# Mutating a nanobody at its interface with CheW

CheW is a bacterial chemotaxis protein that couples chemoreceptors to the kinase CheA. The site studied here consisted mainly of strands, with adjoining loops and a short helical stretch, and mixed hydrophobic side chains with charged ones.

Target sequence: MNASIHQGNEHAPDGSLGGKYLTFKLGDEEYGVQILKVREIIGLMDITKVPQMPSYVKGVINLRGKVIPVIDLRTKFSLPQVEYTDQTCIIVIDVGGMVGTIVDSVQEVADISGEEIEPPPPMSSEVNSEIILGLAKSKENVKILLDIDKVLDVHQLQNVLDSAETQAEPQA

Starting nanobody: QVQLVESGGGLVQVGGSLRLSCVVSGSSGFLGYVGWYRQAPGKRREMVADIDLGGNTDYAGSVKGRFTISRDNAKKTSYLQMNNVKPEDTGVYYCRLDLKRDYWGQGTQVTVSS

A model of the two together, with the target as the first chain:
């Protein structure tokens, strides 16, 4: 019998959260983002710093002619900072605009069935229900499935980009 | 450790069809951004088609409507279907993978004859 229609995100076309996820690490924890949101996975490249930005905004990169803002998810999630390694990646995600997100390492593209996805714990509902789609359990590993549109503050990032463009042009 | 091997090139008559393949080995089990480029003798290498992880495609104007890029993540393979080929399509075709770094194959020759 089909599970509850309301277990999934209201953006899920079939009424469930099952599907393909790109998984990555931040520290010891594994996270997932729906593959449909992911455009590219690139290595670290020179990031052009933009002044007067929040600390989690590292700057911008030039990806084949496109200027893309880059954020650091460890900083965004208030996790301890670590030195970048050869495993460090930038995941380019479409959240109404292209945003690069720095992660510790990319793991896999996992096909996660809706039956493997449990709701977030009830005691964390106000925070987890806003940015966490669910928890996927496979074997001995738990993956934290993110609602990436809600994790990334599209309004704040867009304002940052608009301010940078305005500062590059003359103002009256 | 990541290697790209193109195949499927060869001689094809004007108006004919050819399918190129790019097999990726040594990756973490999936493809990143994949692009197909070509180089005619004495000319610069040019983009022909590309596809991102989300499935968005882009094409050079000279091949739009005739070529189709695709990929099979399970086989770690990208395909370039070349239909209605023209003499101008002659050249060495390269696949490019952007997965943490830029990777290029060694190329496969396509020759269009009348």
């Amino acid at each position: 019998m089909n599970a509850s229609i309301h277990q999934g995100n209201e953006h899920a076309p079939d009424g469930s959260l099952g599907g393909k996820y790109l998984t990555f690490k931040l520290g010891d924890e594994e996270y997932g983002v729906q593959i449909l949101k992911v455009r590219e996975i690139i290595g670290l490249m020179d990031i052009t710093k933009v002044p007067q930005m929040p600390s989690y905004v590292k700057g911008v990169i030039n990806l084949r002619g496109k200027v893309i803002p880059v954020i650091d998810l460890r900083t965004k999630f208030s996790l301890p900072q670590v030195e970048y390694t050869d495993q460090t990646c930038i995941i380019v995600i479409d959240v109404g605009g292209m945003v690069g997100t720095i992660v510790d390492s990319v793991q896999e593209v996992a096909d996660i069935s809706g039956e493997e996805i449990e709701p977030p714990p009830p005691m964390s509902s106000e925070v987890n229900s806003e940015i966490i789609l669910g928890l996927a359990k496979s074997k001995e590993n738990v993956k934290i499935l993110l609602d990436i549109d809600k994790v990334l503050d599209v309004h704040q990032l867009q304002n940052v980009l608009d301010s940078a463009e305005t500062q590059a042009e003359p103002q009256a | 450790q990541v290697q790209l091997v193109e195949s499927g090139g060869g001689l094809v008559q004007v108006g004919g069809s050819l399918r190129l393949s790019c097999v990726v080995s040594g990756s973490s089990g999936f493809l990143g951004y994949v692009g197909w480029y070509r180089q005619a003798p004495g000319k610069r290498r040019e983009m022909v088609a590309d596809i991102d992880l989300g499935g968005n495609t882009d094409y050079a104007g000279s091949v739009k409507g005739r070529f189709t890029i695709s990929r099979d993540n399970a086989k770690k393979t990208s395909y370039l279907q070349m239909n209605n080929v023209k003499p101008e399509d002659t050249g060495v075709y390269y696949c490019r993978l952007d997965l943490k770094r830029d990777y290029w194959g060694q190329g496969t020759q396509v020759t269009v004859s009348s």

All structures and changes in binding were computed, and none was measured at the bench. Numbering is sequential along each chain and follows no antibody scheme. Mutated residues belong to the nanobody, and their contact partners to CheW. Each variant was made from, and compared with, the best design so far, called the parent.

## p.Tyr33Ser and p.Lys100Arg

In CDR1, Tyr33 lay against CheW's Glu40 and Arg64. Lys100, in CDR3, hydrogen-bonded to the backbone at Ile41, Gly43 and Asp86 and touched Gln87 and Cys89. The variant came out behind in the prediction. It had no reliable pose, but since arginine preserves the charge, losing the tyrosine ring was the more obvious suspect.

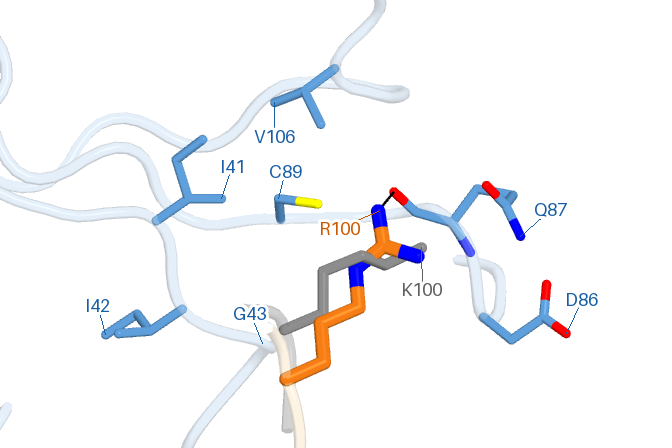
The p.Lys100Arg mutation near CheW's Ile41, Gly43 and Asp86, with the old side chain gray, the new one orange and target residues blue. Throughout, dashed lines are the polar contacts of just the one model drawn; some don't hold up in repeat predictions, and the text doesn't count them.

## p.Tyr33Phe, p.Arg96Asn and p.Leu99Phe

Tyr33 rested on Glu40 and Arg64, while in CDR3 Arg96 grazed Arg64 and Leu99 contacted Ile41. Replacing all three was predicted to impair binding. The complex was too uncertain to separate the loss of a hydroxyl or a charge from the addition of a ring.

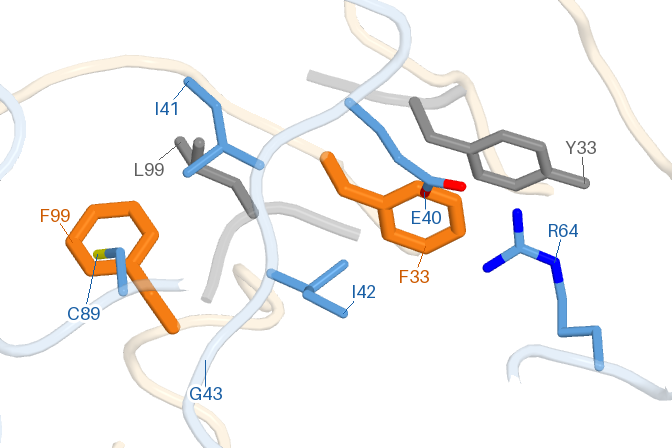
The p.Tyr33Phe and p.Leu99Phe mutations beside CheW's Glu40, Ile41 and Arg64.

## p.Phe30Trp and p.Asp98Pro

Phe30, in CDR1, covered Ile41, Val106, Glu108 and Val109. Asp98, in CDR3, formed a salt bridge with Arg64 close to the like-charged Glu40. This pair underperformed in silico, without a dependable pose. Proline cannot form that bridge and restricts the backbone, and tryptophan may have been too bulky.

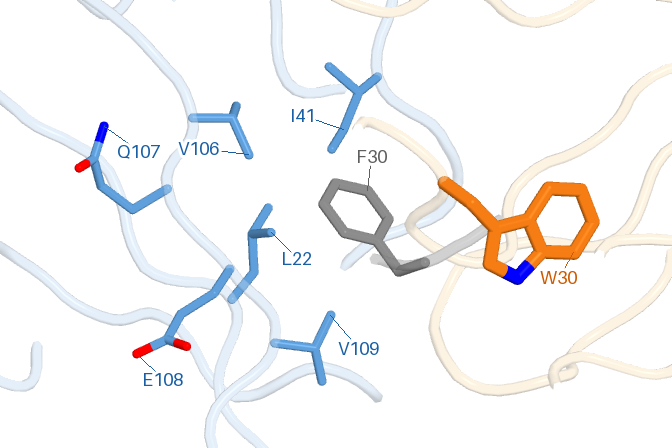
The p.Phe30Trp mutation with CheW's Ile41, Val106, Glu108 and Val109.

## p.Gly54Glu and p.Asn56Tyr

Both mutations fell in CDR2, where Gly54 made a backbone hydrogen bond with Val38 and Asn56 brushed Arg39. The prediction put the variant behind the parent, and its placement was unresolved. A side chain at position 54 may have obstructed the close approach of the two backbones.

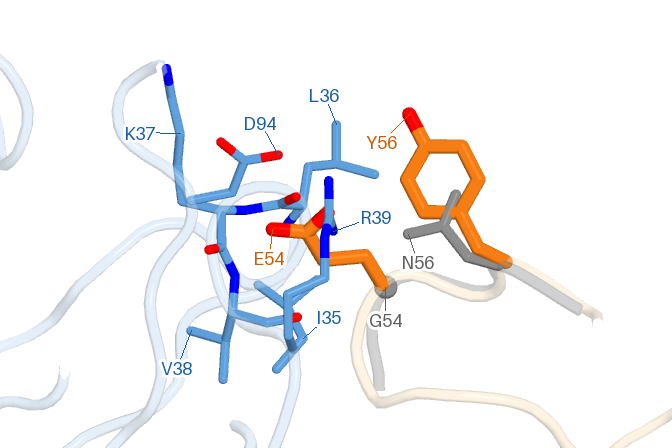
The p.Gly54Glu and p.Asn56Tyr mutations laid onto the parent's pose, near CheW's Val38 and Arg39.

## p.Phe30Tyr, p.Asp52Thr and p.Leu53Phe

Phe30 sat on the patch around Val109, and Asp52, in CDR2, formed a salt bridge with Arg39. Leu53 nestled against Ile35, Val38 and Ile41, its backbone bonded to that of Arg39. Binding was predicted to suffer. No trustworthy pose emerged, although a rigid ring might have fitted poorly where leucine had been.

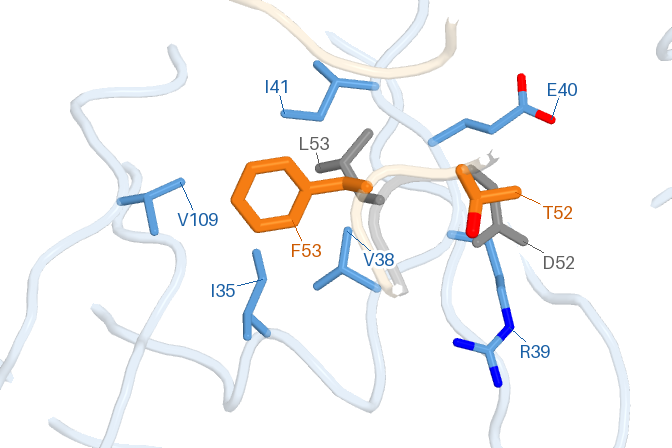
The p.Leu53Phe and p.Asp52Thr mutations laid onto the parent's pose, with CheW's Ile35, Val38, Arg39 and Ile41.

## p.Phe30Tyr and p.Tyr33Ile

Within CDR1, Phe30 met Ile41, Val106, Glu108 and Val109, and Tyr33 met Glu40 and Arg64. In silico, the double mutant underperformed. Its contacts could not be established, but isoleucine lacks the flat face that probably suited those two charged side chains.

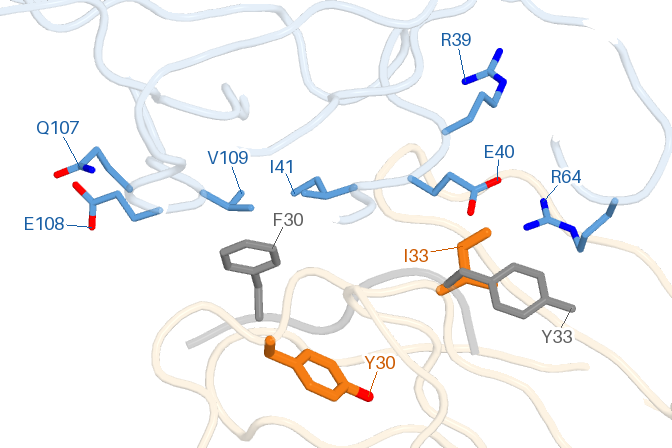
The p.Phe30Tyr and p.Tyr33Ile mutations with CheW's Glu40, Arg64, Glu108 and Val109.

## p.Phe30Leu and p.Tyr33Glu

These mutations removed the rings lying on the Val109 patch and on Glu40 and Arg64, respectively. The variant fell behind in the prediction and lacked a credible pose. Leucine kept position 30 hydrophobic, whereas glutamate at 33 might have been repelled by CheW's Glu40.

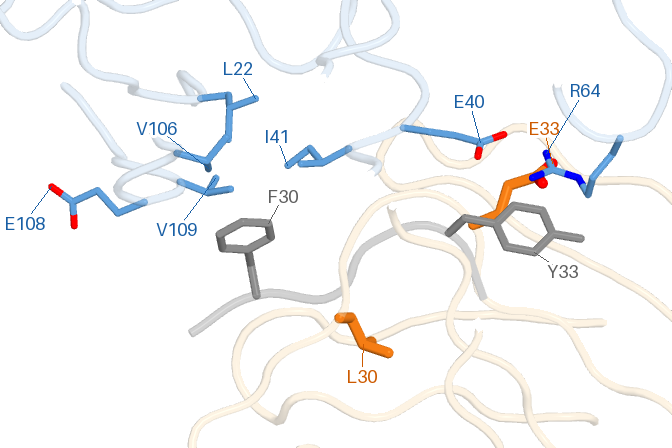
The p.Phe30Leu and p.Tyr33Glu mutations laid onto the parent's pose, near CheW's Glu40, Arg64 and Val109.

## p.Phe30Ile and p.Leu99Phe

Phe30 and Leu99 both touched Ile41, with Phe30 also reaching Val106, Glu108 and Val109. The variant came out ahead in the prediction and became the parent. Ile30 retained only Glu108 and Val109, Phe99 lay on Ile41, and the nanobody's Leu53 lost contact with Val38. The contacts alone did not explain the gain, though a ring at 99 may have covered Ile41 more effectively.

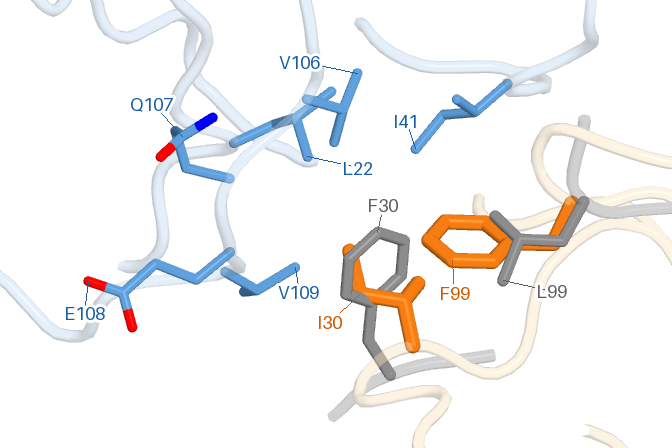
The p.Phe30Ile and p.Leu99Phe mutations with CheW's Ile41, Glu108 and Val109.

## p.Asp52Ser, p.Asn56Asp and p.Asp98Glu

Asp52 was salt-bridged to Arg39, which Asn56 only skimmed, and Asp98 was bridged to Arg64. Together, the mutations were predicted to improve binding, and all were carried forward. Ser52 still touched Arg39, while Asp56 took over the salt bridge. Glu98 kept its bridge to Arg64, remained near Glu40 and reached Ile42, and the nanobody's Leu53 gained contact with Ile35 and Val38. Relocating the charge may have let CDR2 sit more snugly, but no mutation could be credited alone.

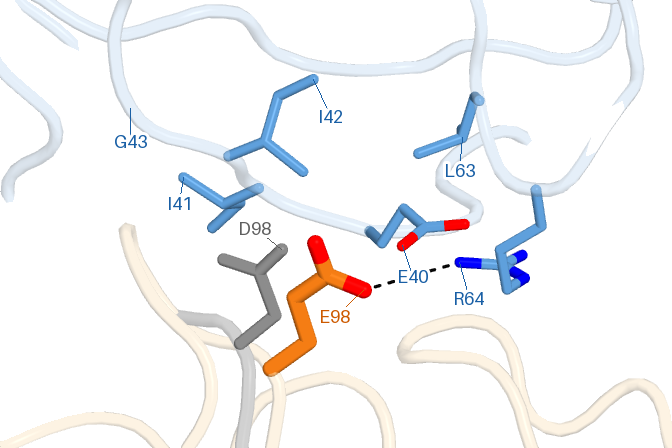
The p.Asp98Glu mutation beside CheW's Glu40, Ile42 and Arg64.

## p.Gly54Ala and p.Phe99Lys

Gly54 was bonded to the backbone of Val38, and Phe99 rested on Ile41. The variant underperformed badly in silico, with no reliable pose. Lysine would have brought a charge to a hydrophobic contact, and even a methyl group may have crowded position 54.

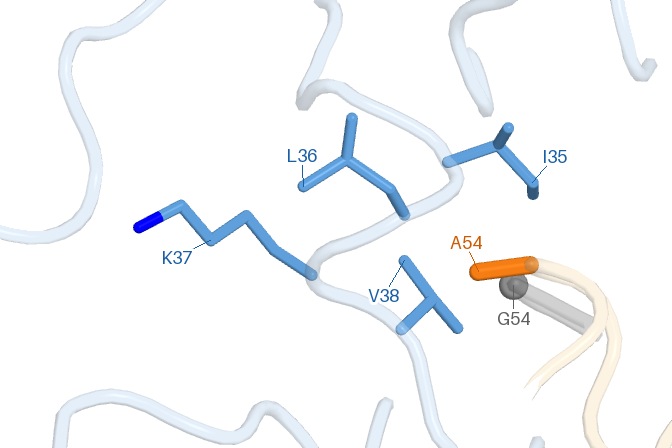
The p.Gly54Ala mutation laid onto the parent's pose, near CheW's Ile35 and Val38.

## p.Ile30Asn, p.Tyr33Leu and p.Leu53Ser

Ile30 contacted Glu108 and Val109, Tyr33 contacted Glu40 and Arg64, and Leu53 lay among Ile35, Val38, Glu40 and Ile41. A severe loss of binding was predicted. The pose was indeterminate, plausibly because two hydrophobic contacts became polar while a ring was also removed.

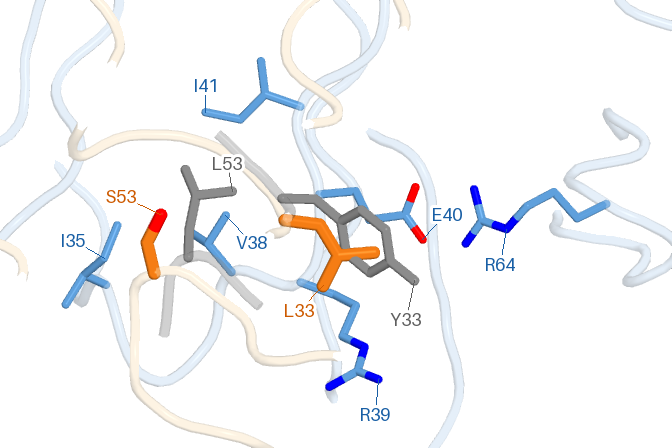
The p.Leu53Ser and p.Tyr33Leu mutations with CheW's Ile35, Val38, Glu40, Ile41 and Arg64.

## p.Leu53Phe and p.Gly54Leu

Leu53 and Gly54 held the backbones of Arg39 and Val38 through hydrogen bonds. Enlarging both left the variant far behind in the prediction. It could not be placed with confidence, and the added bulk may have forced the backbones apart.

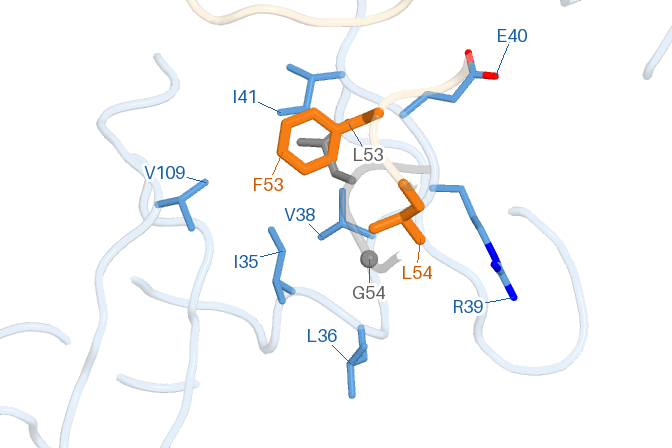
The p.Leu53Phe and p.Gly54Leu mutations with CheW's Ile35, Val38 and Arg39.

## p.Ile30Lys, p.Arg96Asp and p.Lys100Leu

Ile30 touched Glu108 and Val109, Arg96 stood near the like-charged Arg64, and Lys100 made backbone bonds with Ile41 and Gly43. This combination was predicted to impair binding greatly, and no convincing pose was found. Lys30 and Asp96 offered charges opposite to CheW's Glu108 and Arg64, but any benefit may have been outweighed by poorer packing or a disturbed CDR3.

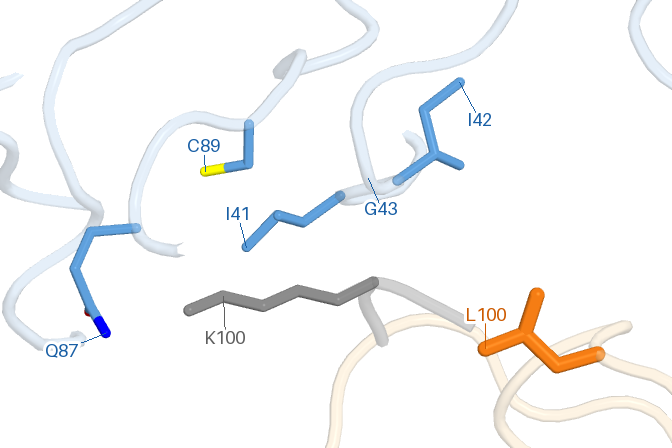
The p.Lys100Leu mutation laid onto the parent's pose, near CheW's Ile41 and Gly43.

## p.Ser52Gly and p.Gly54Asp

Ser52 leaned on Arg39, and Gly54 was bonded to the Val38 backbone. In silico, the variant did far worse than the parent. Gly52 made no consistent contact, and Asp54 merely grazed Lys20, Ile35 and Leu36. Elsewhere in the nanobody, Leu53 lost its bond to Arg39, and Tyr33 and Arg96 left Arg64, though Lys100 gained a bond to the Asp86 backbone. These changes suggested that CDR2 had lost its backbone pairing with CheW.

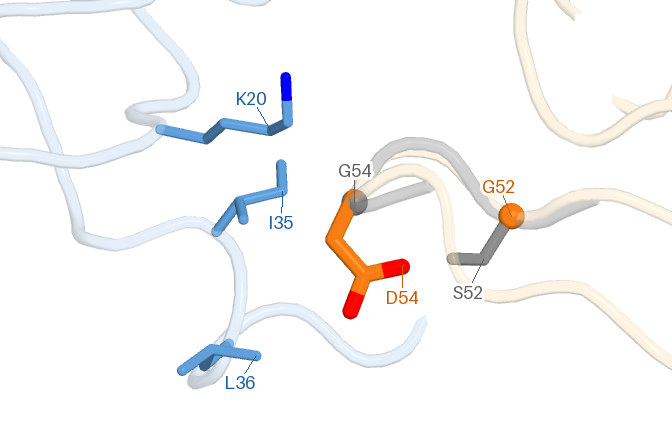
The p.Gly54Asp and p.Ser52Gly mutations, with the parent laid onto the new pose, near CheW's Lys20, Ile35 and Leu36.

## p.Tyr33Gln and p.Ser52Asn

Tyr33 covered Glu40 and Arg64, and Ser52 met Arg39. The prediction placed this variant well behind. The pose shifted, leaving Gln33 without a stable partner and Asn52 scarcely reaching Arg39. The nanobody's Leu31 replaced Ile30 on Glu108 and its Lys100 bonded to Asp86, but Leu53 again lost its backbone bond. The ring at 33 had probably helped to hold the binder in register.

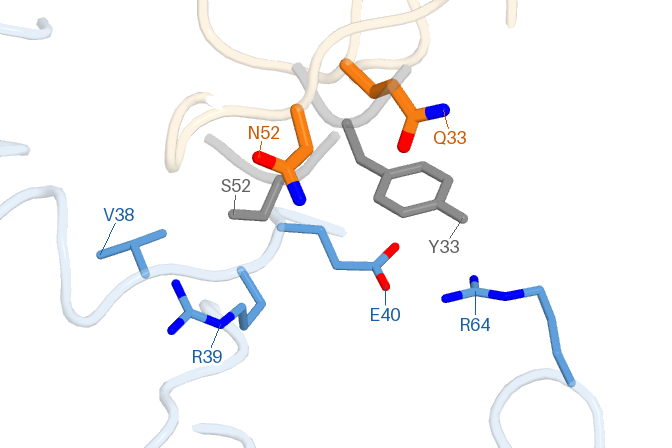
The p.Tyr33Gln and p.Ser52Asn mutations with CheW's Arg39, Glu40 and Arg64.

## p.Leu53Arg and p.Arg96Trp

Leu53 occupied the largely hydrophobic patch around Ile35, Val38 and Ile41, while Arg96 lay close to Arg64. Binding was predicted to weaken sharply. The pose was uncertain, but arginine at 53 would have put a charge on that patch, next to CheW's own Arg39.

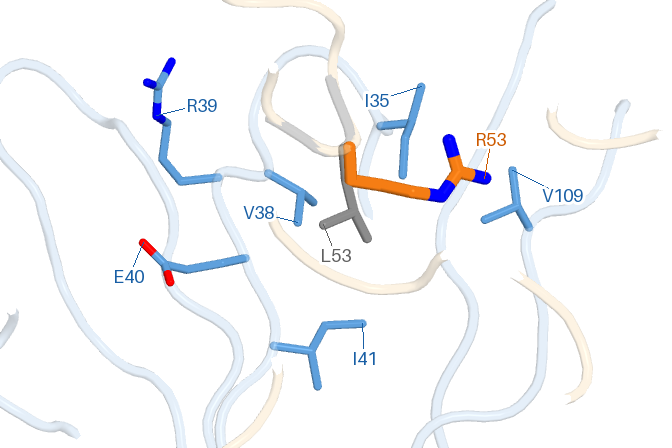
The p.Leu53Arg mutation laid onto the parent's pose, with CheW's Ile35, Val38, Arg39 and Ile41.

## p.Tyr33Trp and p.Ser52Ala

Tyr33 lay against Glu40 and Arg64, and Ser52 against Arg39. The variant outperformed the parent in silico, and both mutations were kept. Trp33 and Ala52 retained the same partners, although the nanobody's Glu98 lost its salt bridge with Arg64. The broader indole may have stacked better on the charged pair, and position 52 apparently needed no hydroxyl.

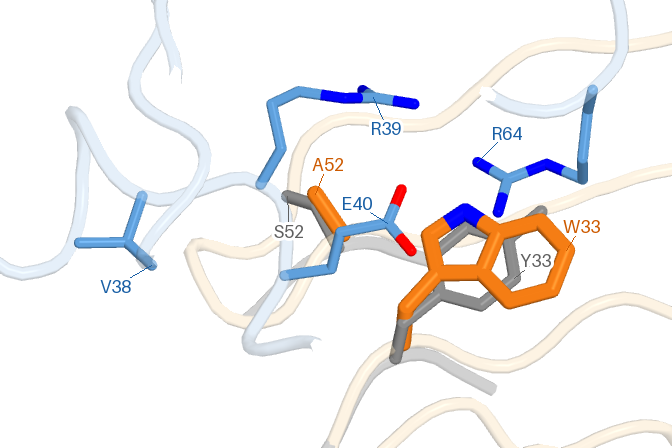
The p.Tyr33Trp and p.Ser52Ala mutations with CheW's Arg39, Glu40 and Arg64.

## The final design and what CheW favored

That last variant was the best overall, with a confidently modelled interface, and it came out far ahead of the start in the prediction. It carried p.Phe30Ile, p.Tyr33Trp, p.Asp52Ala, p.Asn56Asp, p.Asp98Glu and p.Leu99Phe.

Final nanobody: QVQLVESGGGLVQVGGSLRLSCVVSGSSGILGWVGWYRQAPGKRREMVADIALGGDTDYAGSVKGRFTISRDNAKKTSYLQMNNVKPEDTGVYYCRLEFKRDYWGQGTQVTVSS

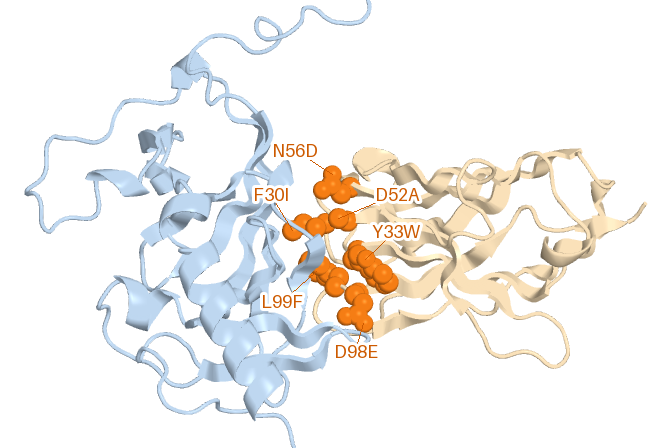
The final complex, with CheW pale blue, the nanobody pale orange and the side chains that differ from the start as orange spheres.

Because mutations always came in groups, preferences at individual positions remained inferences. The predictions favored a binder that paired its backbone with CheW's, using Leu53 and Gly54 against Arg39 and Val38, and Lys100 against Ile41 and Gly43. Hydrophobic side chains surrounded these bonds: Leu53 on Ile35, Val38 and Ile41, Phe99 on Ile41, and Ile30 on Glu108 and Val109. Position 33 did best with a large aromatic ring over Glu40 and Arg64, and position 52 with a small side chain, alanine or serine, against Arg39.

Acidic residues at 56 and 98 were part of the favored design, but their salt bridges did not persist. In the final model, the nanobody's Asp50 bridged to Arg39, while its Asp56, Arg96 and Glu98 sat near the like charges of CheW's Asp94, Arg64 and Glu40. The predictions thus appeared to favor close fit over ideal charge pairing. They weighed against variants with any side chain at 54, a non-aromatic residue at 33, a polar or charged residue at 30 or 99, or a replacement for Leu53, Arg96 or Lys100.